Student: The site on this zinc finger CGNR domain-containing protein from Bacillales is helical, with hydrophobic side chains set among charges of both signs. How does a nanobody cover the former while satisfying the latter?

The target is: MEYYNELWFSFTFDLLNSYDPYYEEPERLDSPEQLNNLLQKYGVLCDETVALKELTAVRAYRDRLRDLIISGSDEQLGEFLTESELRSPLRPRLNAQGDGNFRYVYNPPDKNTGSLADRILAVCSRTLGRELTLYGRPRLKVCVSDPCREIFSDHSKNGLQRFCSKRCSTRYHVKKHRESQ

The starting nanobody is: QVQLVESGGSLVQPGGSLRLSCAASGRSIRVYDMGWFRQAPGKEREFVAAIRGGSGTTNYADSAKGRFTLSRDNTKNTVYLQMNSLKPDDTAVYYCAADLYAANIRRPEFYEYWGQGTQVTVSS

Modelled complex:
Amino acid sequence: MEYYNELWFSFTFDLLNSYDPYYEEPERLDSPEQLNNLLQKYGVLCDETVALKELTAVRAYRDRLRDLIISGSDEQLGEFLTESELRSPLRPRLNAQGDGNFRYVYNPPDKNTGSLADRILAVCSRTLGRELTLYGRPRLKVCVSDPCREIFSDHSKNGLQRFCSKRCSTRYHVKKHRESQ
Amino acid sequence: QVQLVESGGSLVQPGGSLRLSCAASGRSIRVYDMGWFRQAPGKEREFVAAIRGGSGTTNYADSAKGRFTLSRDNTKNTVYLQMNSLKPDDTAVYYCAADLYAANIRRPEFYEYWGQGTQVTVSS
């Protein structure tokens, strides 16, 4: 069983959702400083300088991945995540837990294996691969509350979550009630 | 590590046709952005055509629209550039390029992998 990194999970989904048409200004990664702030918030590769070319690459990756999650086939998504991780591979360690159980822990790629963007993408690709293997493709969802297009992982017991938040659920049902009047 | 090998370049008469091939090895190209660029003597490398990984959406330079068709065969791990109605101005070395997530598919600096090129010559 692989160690479940909650910080990598939160980082990955905040990155995926750094573009959201629900907002009046939908692009939330407008500068290298904003990307640095996101990295610092979750402690992901945060000891490096973020250049404009790194921001450009990360935004291109995010946009491609969003498109694949929204409308790509399972095969296309799996291939893209595989190729992303192989570009700058993570470093696995097999750690004993003290009770006879073992757990894989993945460390970020070494600085000399690729650009900052490649290494960020490897972290995100491992994280999404874990979500897909634990919960499956149907639980990687897009919010259905217009205009929200947030991507989320449905960890609910029944797998029937439709909205990324209670706010989005409320907006949807208020709109539906008005349309039935 | 993606390796790219172009082939199919030759001498043709104006109005003729050629099909260039770019065979990829090392990794599947299904999810890679694949581009064709060309460079005439004394000129800068220019965009010809590209196909987006995954979606298969194609993009053409104005000089190529209506005459050139880019396609991808995932079973042969190869992209093709069908060039019709060739003109002397199409004379160049044609290069295949690949990148996993090119931010701008029209710009050569966004492609990580390159082939060695194949010569196309259009003359009477």
């Amino acid at each position: 069983m692989e160690y479940y990194n909650e910080l990598w999970f939160s980082f990955t989904f905040d990155l995926l959702n750094s573009y959201d048409p629900y907002y009046e200004e939908p692009e939330r990664l407008d500068s290298p400083e904003q990307l640095n702030n996101l990295l610092q918030k979750y402690g992901v590769l945060c000891d490096e300088t973020v250049a404009l070319k790194e921001l450009t690459a990360v935004r291109a990756y995010r946009d491609r991945l969003r498109d694949l999650i929204i409308s790509g086939s399972d095969e296309q998504l799996g291939e893209f995540l595989t190729e992303s991780e192989l570009r700058s591979p993570l470093r696995p360690r097999l750690n004993a837990q003290g009770d006879g159980n073992f757990r894989y822990v993945y460390n970020p790629p070494d600085k000399n294996t690729g650009s900052l963007a490649d290494r960020i993408l490897a972290v995100c690709s491992r994280t999404l691969g874990r979500e897909l293997t634990l919960y499956g493709r149907p639980r990687l969802k897009v919010c259905v509350s217009d205009p929200c297009r947030e991507i989320f992982s449905d960890h609910s017991k029944n797998g029937l979550q439709r909205f990324c938040s209670k706010r989005c659920s409320t907006r949807y049902h208020v709109k539906k009630h008005r349309e039935s009047q | 590590q993606v390796q790219l090998v172009e082939s199919g370049g030759s001498l043709v008469q104006p109005g003729g046709s050629l099909r260039l091939s770019c065979a990829a090895s090392g990794r599947s190209i299904r999810v890679y952005d694949m581009g064709w660029f060309r460079q005439a003597p004394g000129k800068e490398r220019e965009f010809v055509a590209a196909i987006r990984g995954g979606s298969g959406t194609t993009n053409y330079a104005d000089s190529a629209k209506g005459r050139f068709t880019l396609s991808r065969d995932n079973t042969k791990n190869t992209v093709y550039l069908q060039m019709n109605s060739l003109k002397p101005d199409d004379t160049a070395v044609y290069y295949c390029a690949a990148d996993l997530y090119a931010a701008n598919i029209r710009r050569p600096e966004f492609y990580e992998y390159w082939g060695q090129g194949t010569q196309v010559t259009v003359s009477s």

Tutor: We can judge each variant against the current lead, the best design so far, numbering residues sequentially along each chain. All structures are models, and the binding effects are predicted from them, not measured.

Student: Binder Arg27 forms a salt bridge with target Glu83 and rests on Leu86, while binder Ser55 has no consistent partner. With Arg27 to Tyr and Ser55 to His, does the binder attach better?

Tutor: No, it is predicted to attach far less well. No reliable binding arrangement emerges. Losing the salt bridge may matter, but the two replacements cannot be separated.

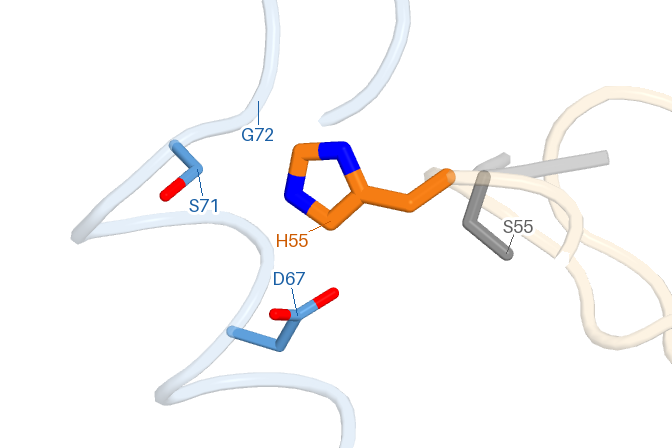
Ser55 to His near target Asp67, Ser71 and Gly72, with the old side chain gray, the new one orange and target residues blue. The close-ups each come from a single predicted structure, whose polar contacts are dashed; only those that persist from model to model count as bonds in the text.

Student: Binder Arg52, in CDR2, sits near another positive charge, target Arg64. How does Arg52 to Trp compare with the current lead?

Tutor: It falls far short in predicted affinity. Its placement is uncertain, though the large indole ring may be hard to accommodate.

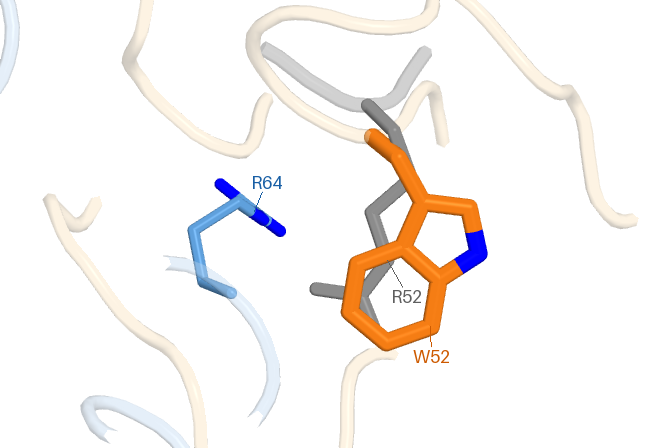
Arg52 to Trp beside target Arg64.

Student: In CDR3, Tyr101 lies against target Ala57, Ala60, Tyr61, Arg87 and Leu121 and hydrogen bonds to Asp118. What is the effect of Tyr101 to Asp?

Tutor: Predicted affinity decreases sharply, and no dependable pose remains. Aspartate probably forfeits the ring's packing while bringing a charge into a largely nonpolar pocket.

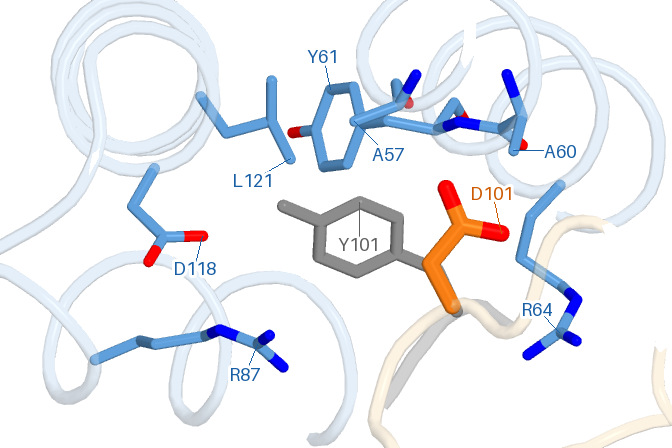
Tyr101 to Asp, overlaid on the earlier pose, with target Tyr61, Asp118 and Leu121.

Student: Would Arg52 to Thr, removing the binder's positive charge near target Arg64, bind better or worse?

Tutor: Worse, by prediction, and without a clear pose. Removing the repulsion is apparently not enough; a short, branched side chain may fit poorly.

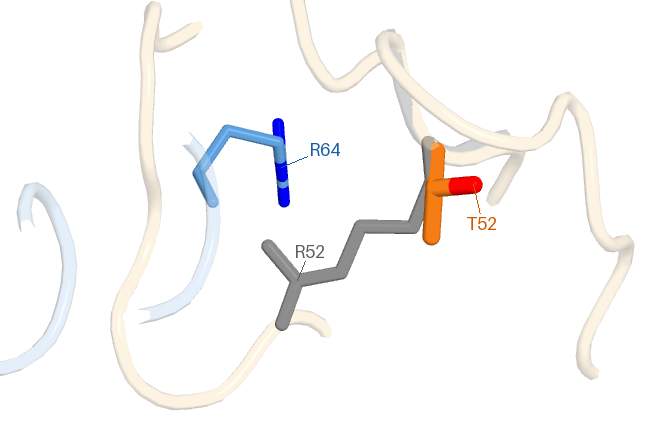
Arg52 to Thr beside target Arg64.

Student: Binder Asp99 forms a salt bridge with target Arg87. If we combine Asp99 to Glu with Arg52 to Gln, beside target Arg64, do we lose affinity?

Tutor: No, we gain predicted affinity, and this becomes the current lead. Gln52 rests against target Arg64, and Glu99 keeps the Arg87 bridge, though binder Glu112 loses its own. Glutamine may offer reach without repulsion, and glutamate a better bridging distance, but this variant cannot apportion the credit.

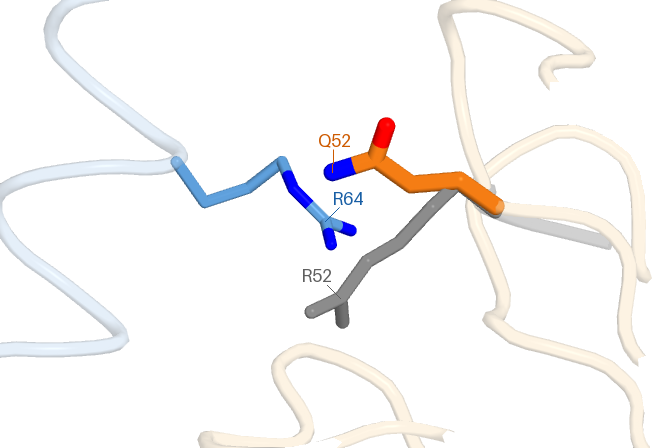
Arg52 to Gln beside target Arg64.

Student: Binder Asp33 pairs with target Arg64, and binder Ala103 grazes target Thr56 and Ala60. Does attachment improve with Asp33 to Lys and Ala103 to Gly?

Tutor: No, it is expected to be far weaker, with no convincing pose. Lysine likely turns attraction into repulsion, and glycine may also loosen CDR3.

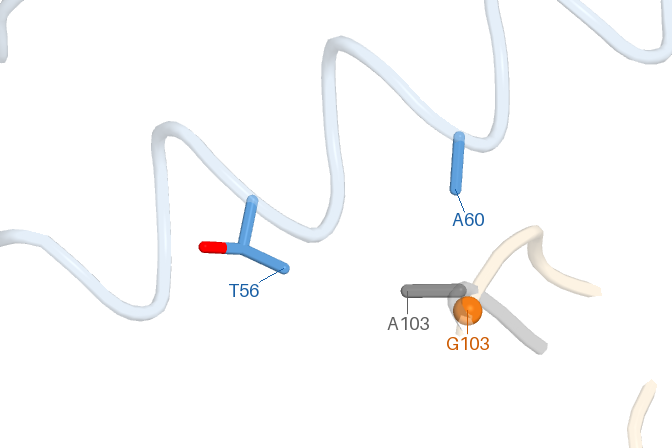
Ala103 to Gly, overlaid on the earlier pose, near target Thr56 and Ala60.

Student: In its pocket, binder Tyr101 now hydrogen bonds to both target Arg87 and Asp118. How does Tyr101 to Phe compare?

Tutor: It closely matches the current lead in predicted affinity and is not kept. Both hydrogen bonds go, but the ring holds its packing and adds target Arg64 and Phe80, while binder Glu112 regains its bridge. The ring seems to matter more than the hydroxyl.

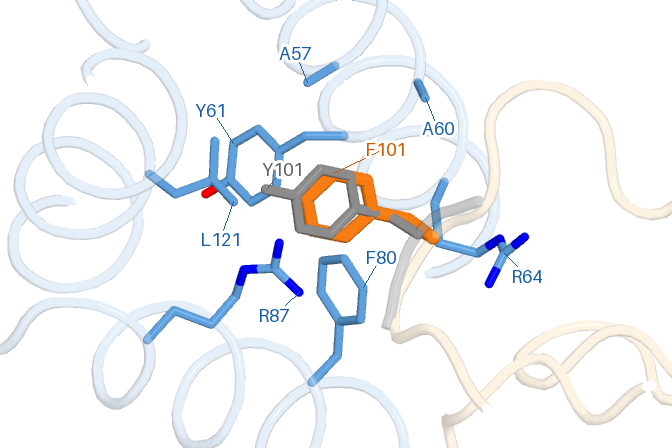
Tyr101 to Phe among target Tyr61, Arg64, Phe80 and Arg87.

Student: Binder Val31 touches target Gln76, Glu79 and Phe80, while binder Glu112 has no stable contact. What do Val31 to Ile and Glu112 to Ala do?

Tutor: Computed affinity increases, and both carry forward. Ile31 meets the same residues, Ala112 stays unengaged, and binder Tyr101 now reaches target Phe80. Isoleucine's extra carbon may fill the space better, although either replacement could be responsible.

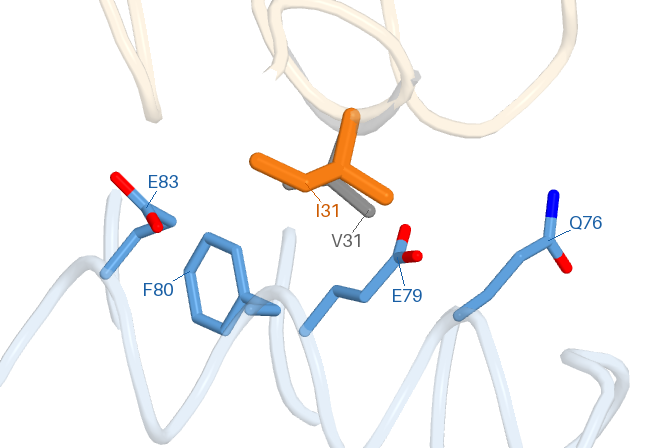
Val31 to Ile with target Gln76, Glu79, Phe80 and Glu83.

Student: Binder Ile31 covers that patch, and Gln52 leans on target Arg64. Would Ile31 to Val with Gln52 to Arg bind better or worse?

Tutor: Worse, in the prediction. Val31 keeps the patch and adds a backbone hydrogen bond to target Arg64, but Arg52 brings like charges together again, and binder Tyr101 leaves target Phe80. Repulsion, looser packing or both could explain it.

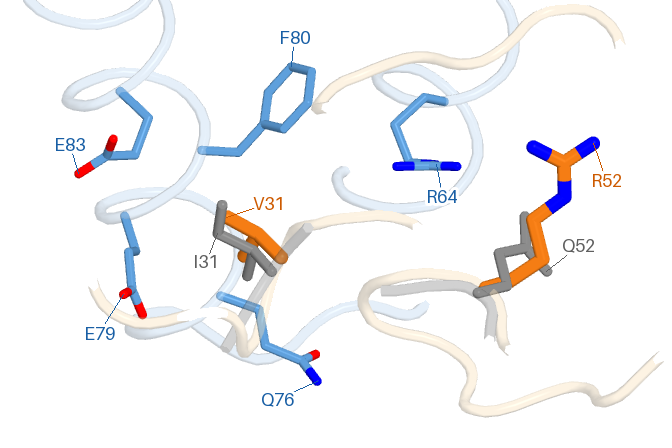
Ile31 to Val and Gln52 to Arg with target Arg64, Gln76, Glu79 and Phe80.

Student: Binder Gly54 makes a backbone hydrogen bond to target Gln76. Does Gly54 to Asn cost affinity?

Tutor: No, modelled affinity rises, making this the current lead. Asn54 keeps that bond, hydrogen bonds to target Arg64 and Asp67, and lies against Arg64 and Leu68, while binder Gln52 loses its Arg64 contact. An amide both donates and accepts hydrogen bonds, which probably suits these opposite charges.

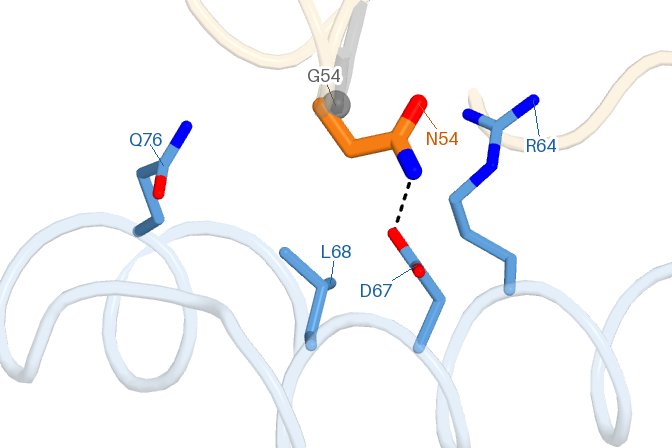
Gly54 to Asn among target Arg64, Asp67, Leu68 and Gln76.

Student: Does the binder attach better after Asp33 to Asn, at its salt bridge with target Arg64?

Tutor: No, it is predicted to attach less well. Asn33 only brushes Arg64, and several other contacts rearrange. Since the two side chains are similar in size, the negative charge appears to be what counts.

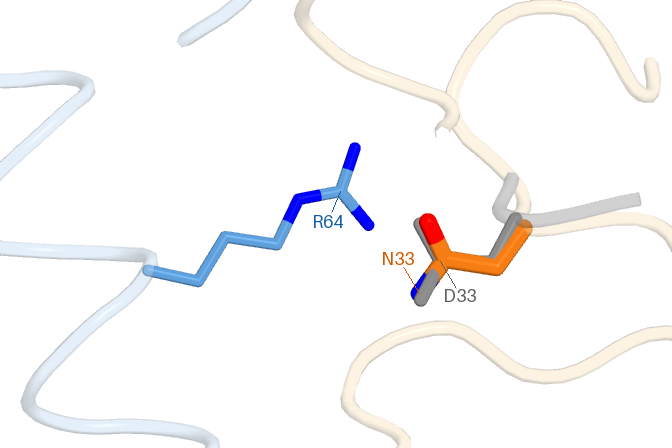
Asp33 to Asn beside target Arg64.

Student: Binder Glu99 bridges to target Arg87, and binder Tyr101 fills its pocket, bonding to target Asp118. How does Glu99 to Val with Tyr101 to Phe compare?

Tutor: Its computed affinity falls far below the current lead's. The binder adopts a different pose, with Val99 skimming target Glu6 and Phe101 against target Tyr3, Tyr4, Arg103, Val105 and Arg130. Phenylalanine is tolerated in the earlier variant, so the lost bridge is the likelier cause.

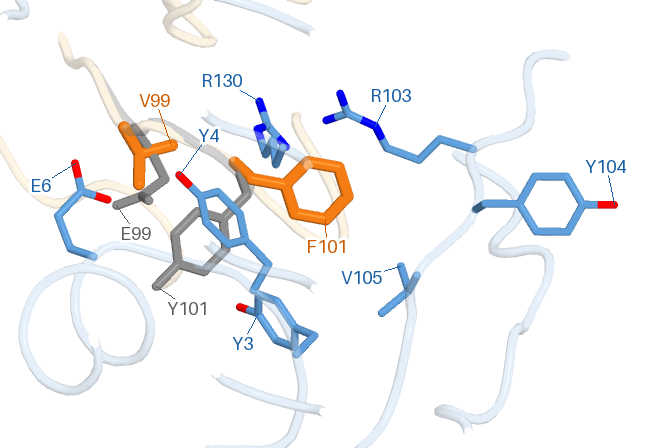
Tyr101 to Phe and Glu99 to Val, with the old binder overlaid on the new pose, near target Tyr3, Tyr4, Glu6 and Arg103.

Student: What is the effect of Tyr101 to Phe alone, starting from that same pocket and bond to target Asp118?

Tutor: There is no discernible effect on predicted affinity, so tyrosine stays. Phe101 remains in the pocket and adds packing against target Arg64 and Arg87, perhaps offsetting the missing bond. That points further to Val99 as the previous variant's trouble.

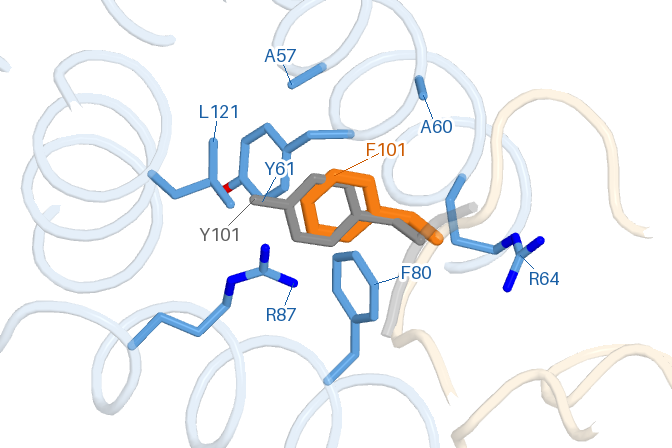
Tyr101 to Phe among target Tyr61, Arg64, Phe80, Arg87 and Leu121.

Student: Binder Leu100 nestles against target Phe80, Glu83 and Ser84, with a backbone hydrogen bond to Arg64. Would Leu100 to Gln bind better or worse?

Tutor: Far worse, as modelled. Gln100 keeps that bond and adds others to target Ser84 and the Phe80 backbone, but the pose shifts and binder Tyr101 loses Phe80. The extra hydrogen bonds apparently cannot repay burying a polar group in place of leucine.

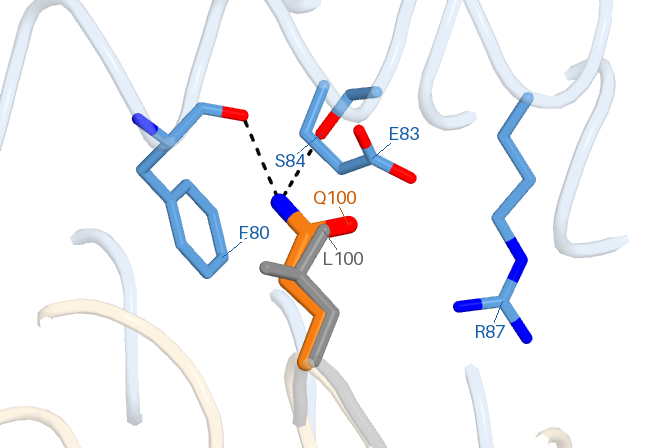
Leu100 to Gln with target Phe80, Glu83, Ser84 and Arg87.

Student: If we make Glu99 to Asp, shortening the binder's partner for target Arg87, do we lose affinity?

Tutor: Yes, predicted affinity falls. The bridge survives and binder Tyr101 gains contact with Arg87, so the contacts do not explain the loss. Glutamate's length may allow better geometry, and may contribute to the earlier paired gain.

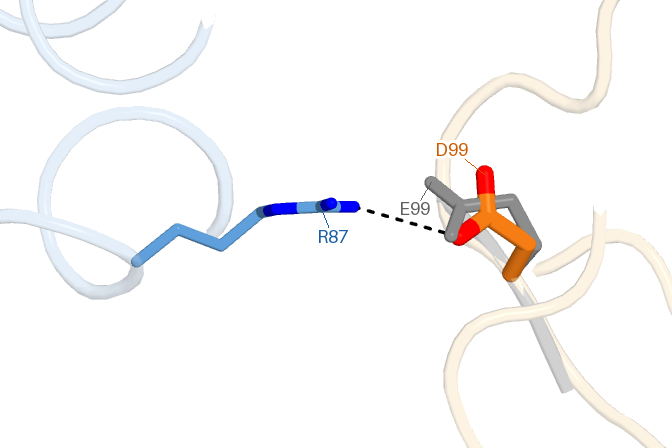
Glu99 to Asp beside target Arg87.

Student: Does the binder attach better with Leu100 to His, where leucine meets target Phe80, Glu83 and Ser84?

Tutor: No, far weaker attachment is predicted, with no trustworthy pose. Like glutamine, histidine is probably too polar here, and its rigid ring may fit badly.

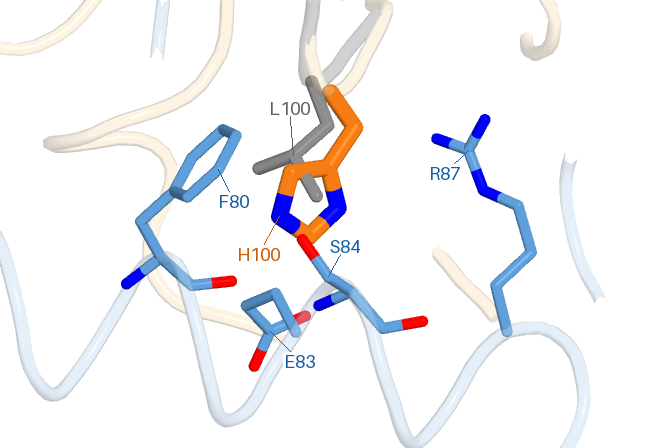
Leu100 to His, overlaid on the earlier pose, with target Phe80, Glu83, Ser84 and Arg87.

Student: How does Leu100 to His at that patch compare when joined by Asp33 to Glu, lengthening the binder's partner for target Arg64?

Tutor: It falls far short of the current lead in expected affinity and cannot be placed reliably. His100 alone gives a large loss, so we learn little about Glu33.

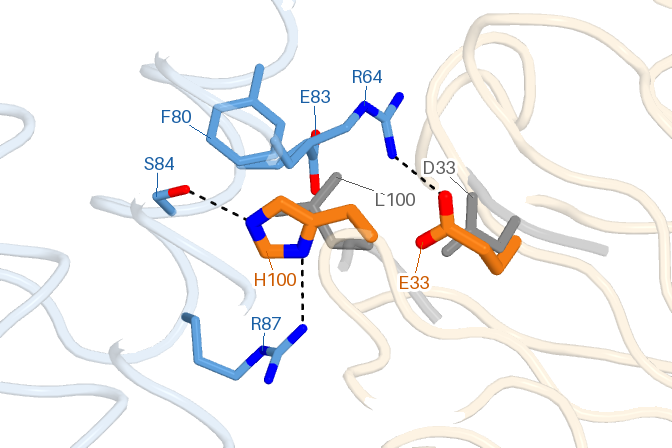
Leu100 to His and Asp33 to Glu with target Arg64, Phe80, Glu83 and Ser84.

Student: Binder Tyr101 contacts target Ala57, Ala60, Tyr61, Phe80 and Leu121, besides bonding to Asp118. What does Tyr101 to Arg do?

Tutor: Computed affinity decreases greatly, and the pose is unresolved. Arginine could in principle pair with Asp118, but this pocket seems to prefer an aromatic ring to either charge.

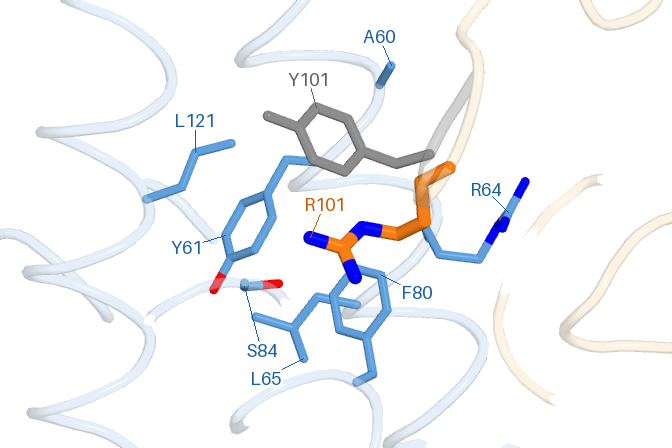
Tyr101 to Arg, overlaid on the earlier pose, among target Tyr61, Arg64, Phe80 and Leu121.

Student: Which design comes out best overall?

Tutor: The one carrying Val31 to Ile, Arg52 to Gln, Gly54 to Asn, Asp99 to Glu and Glu112 to Ala. It is predicted to bind far better than the start, with moderate confidence in its modelled interface.

Its sequence is: QVQLVESGGSLVQPGGSLRLSCAASGRSIRIYDMGWFRQAPGKEREFVAAIQGNSGTTNYADSAKGRFTLSRDNTKNTVYLQMNSLKPDDTAVYYCAAELYAANIRRPEFYAYWGQGTQVTVSS

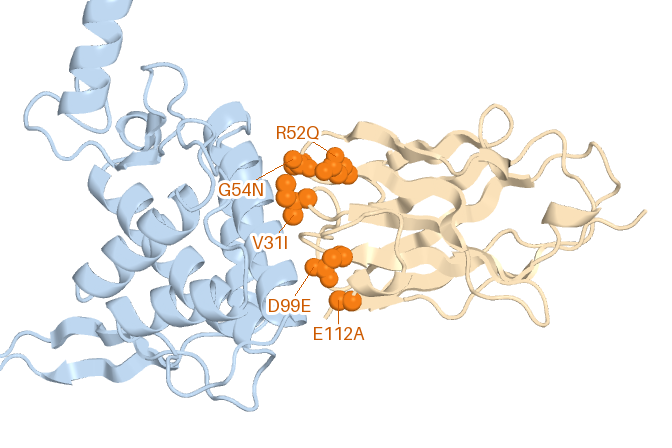
The final complex, with the target pale blue, the binder pale orange and side chains that differ from the start as orange spheres.

Student: What does this target want from a binder?

Tutor: The predictions favor a hydrophobic center: binder Leu100 against target Phe80, and Tyr or Phe at binder position 101 in the pocket lined by target Tyr61 and Leu121. Around it, they favor binder Asp33 and Glu99 facing target Arg64 and Arg87 respectively, and binder Asn54 linking target Arg64 and Asp67.

Binder Arg27 and Arg30 pair with target Glu83 and Glu79, though neither is tested alone, and the binder's Ile31, Gln52 and Ala112 are supported only in combinations. On the binder, the predictions argue against polar residues at 100, charges at 101, Trp or Thr at 52, and giving up the acids at 33 and 99.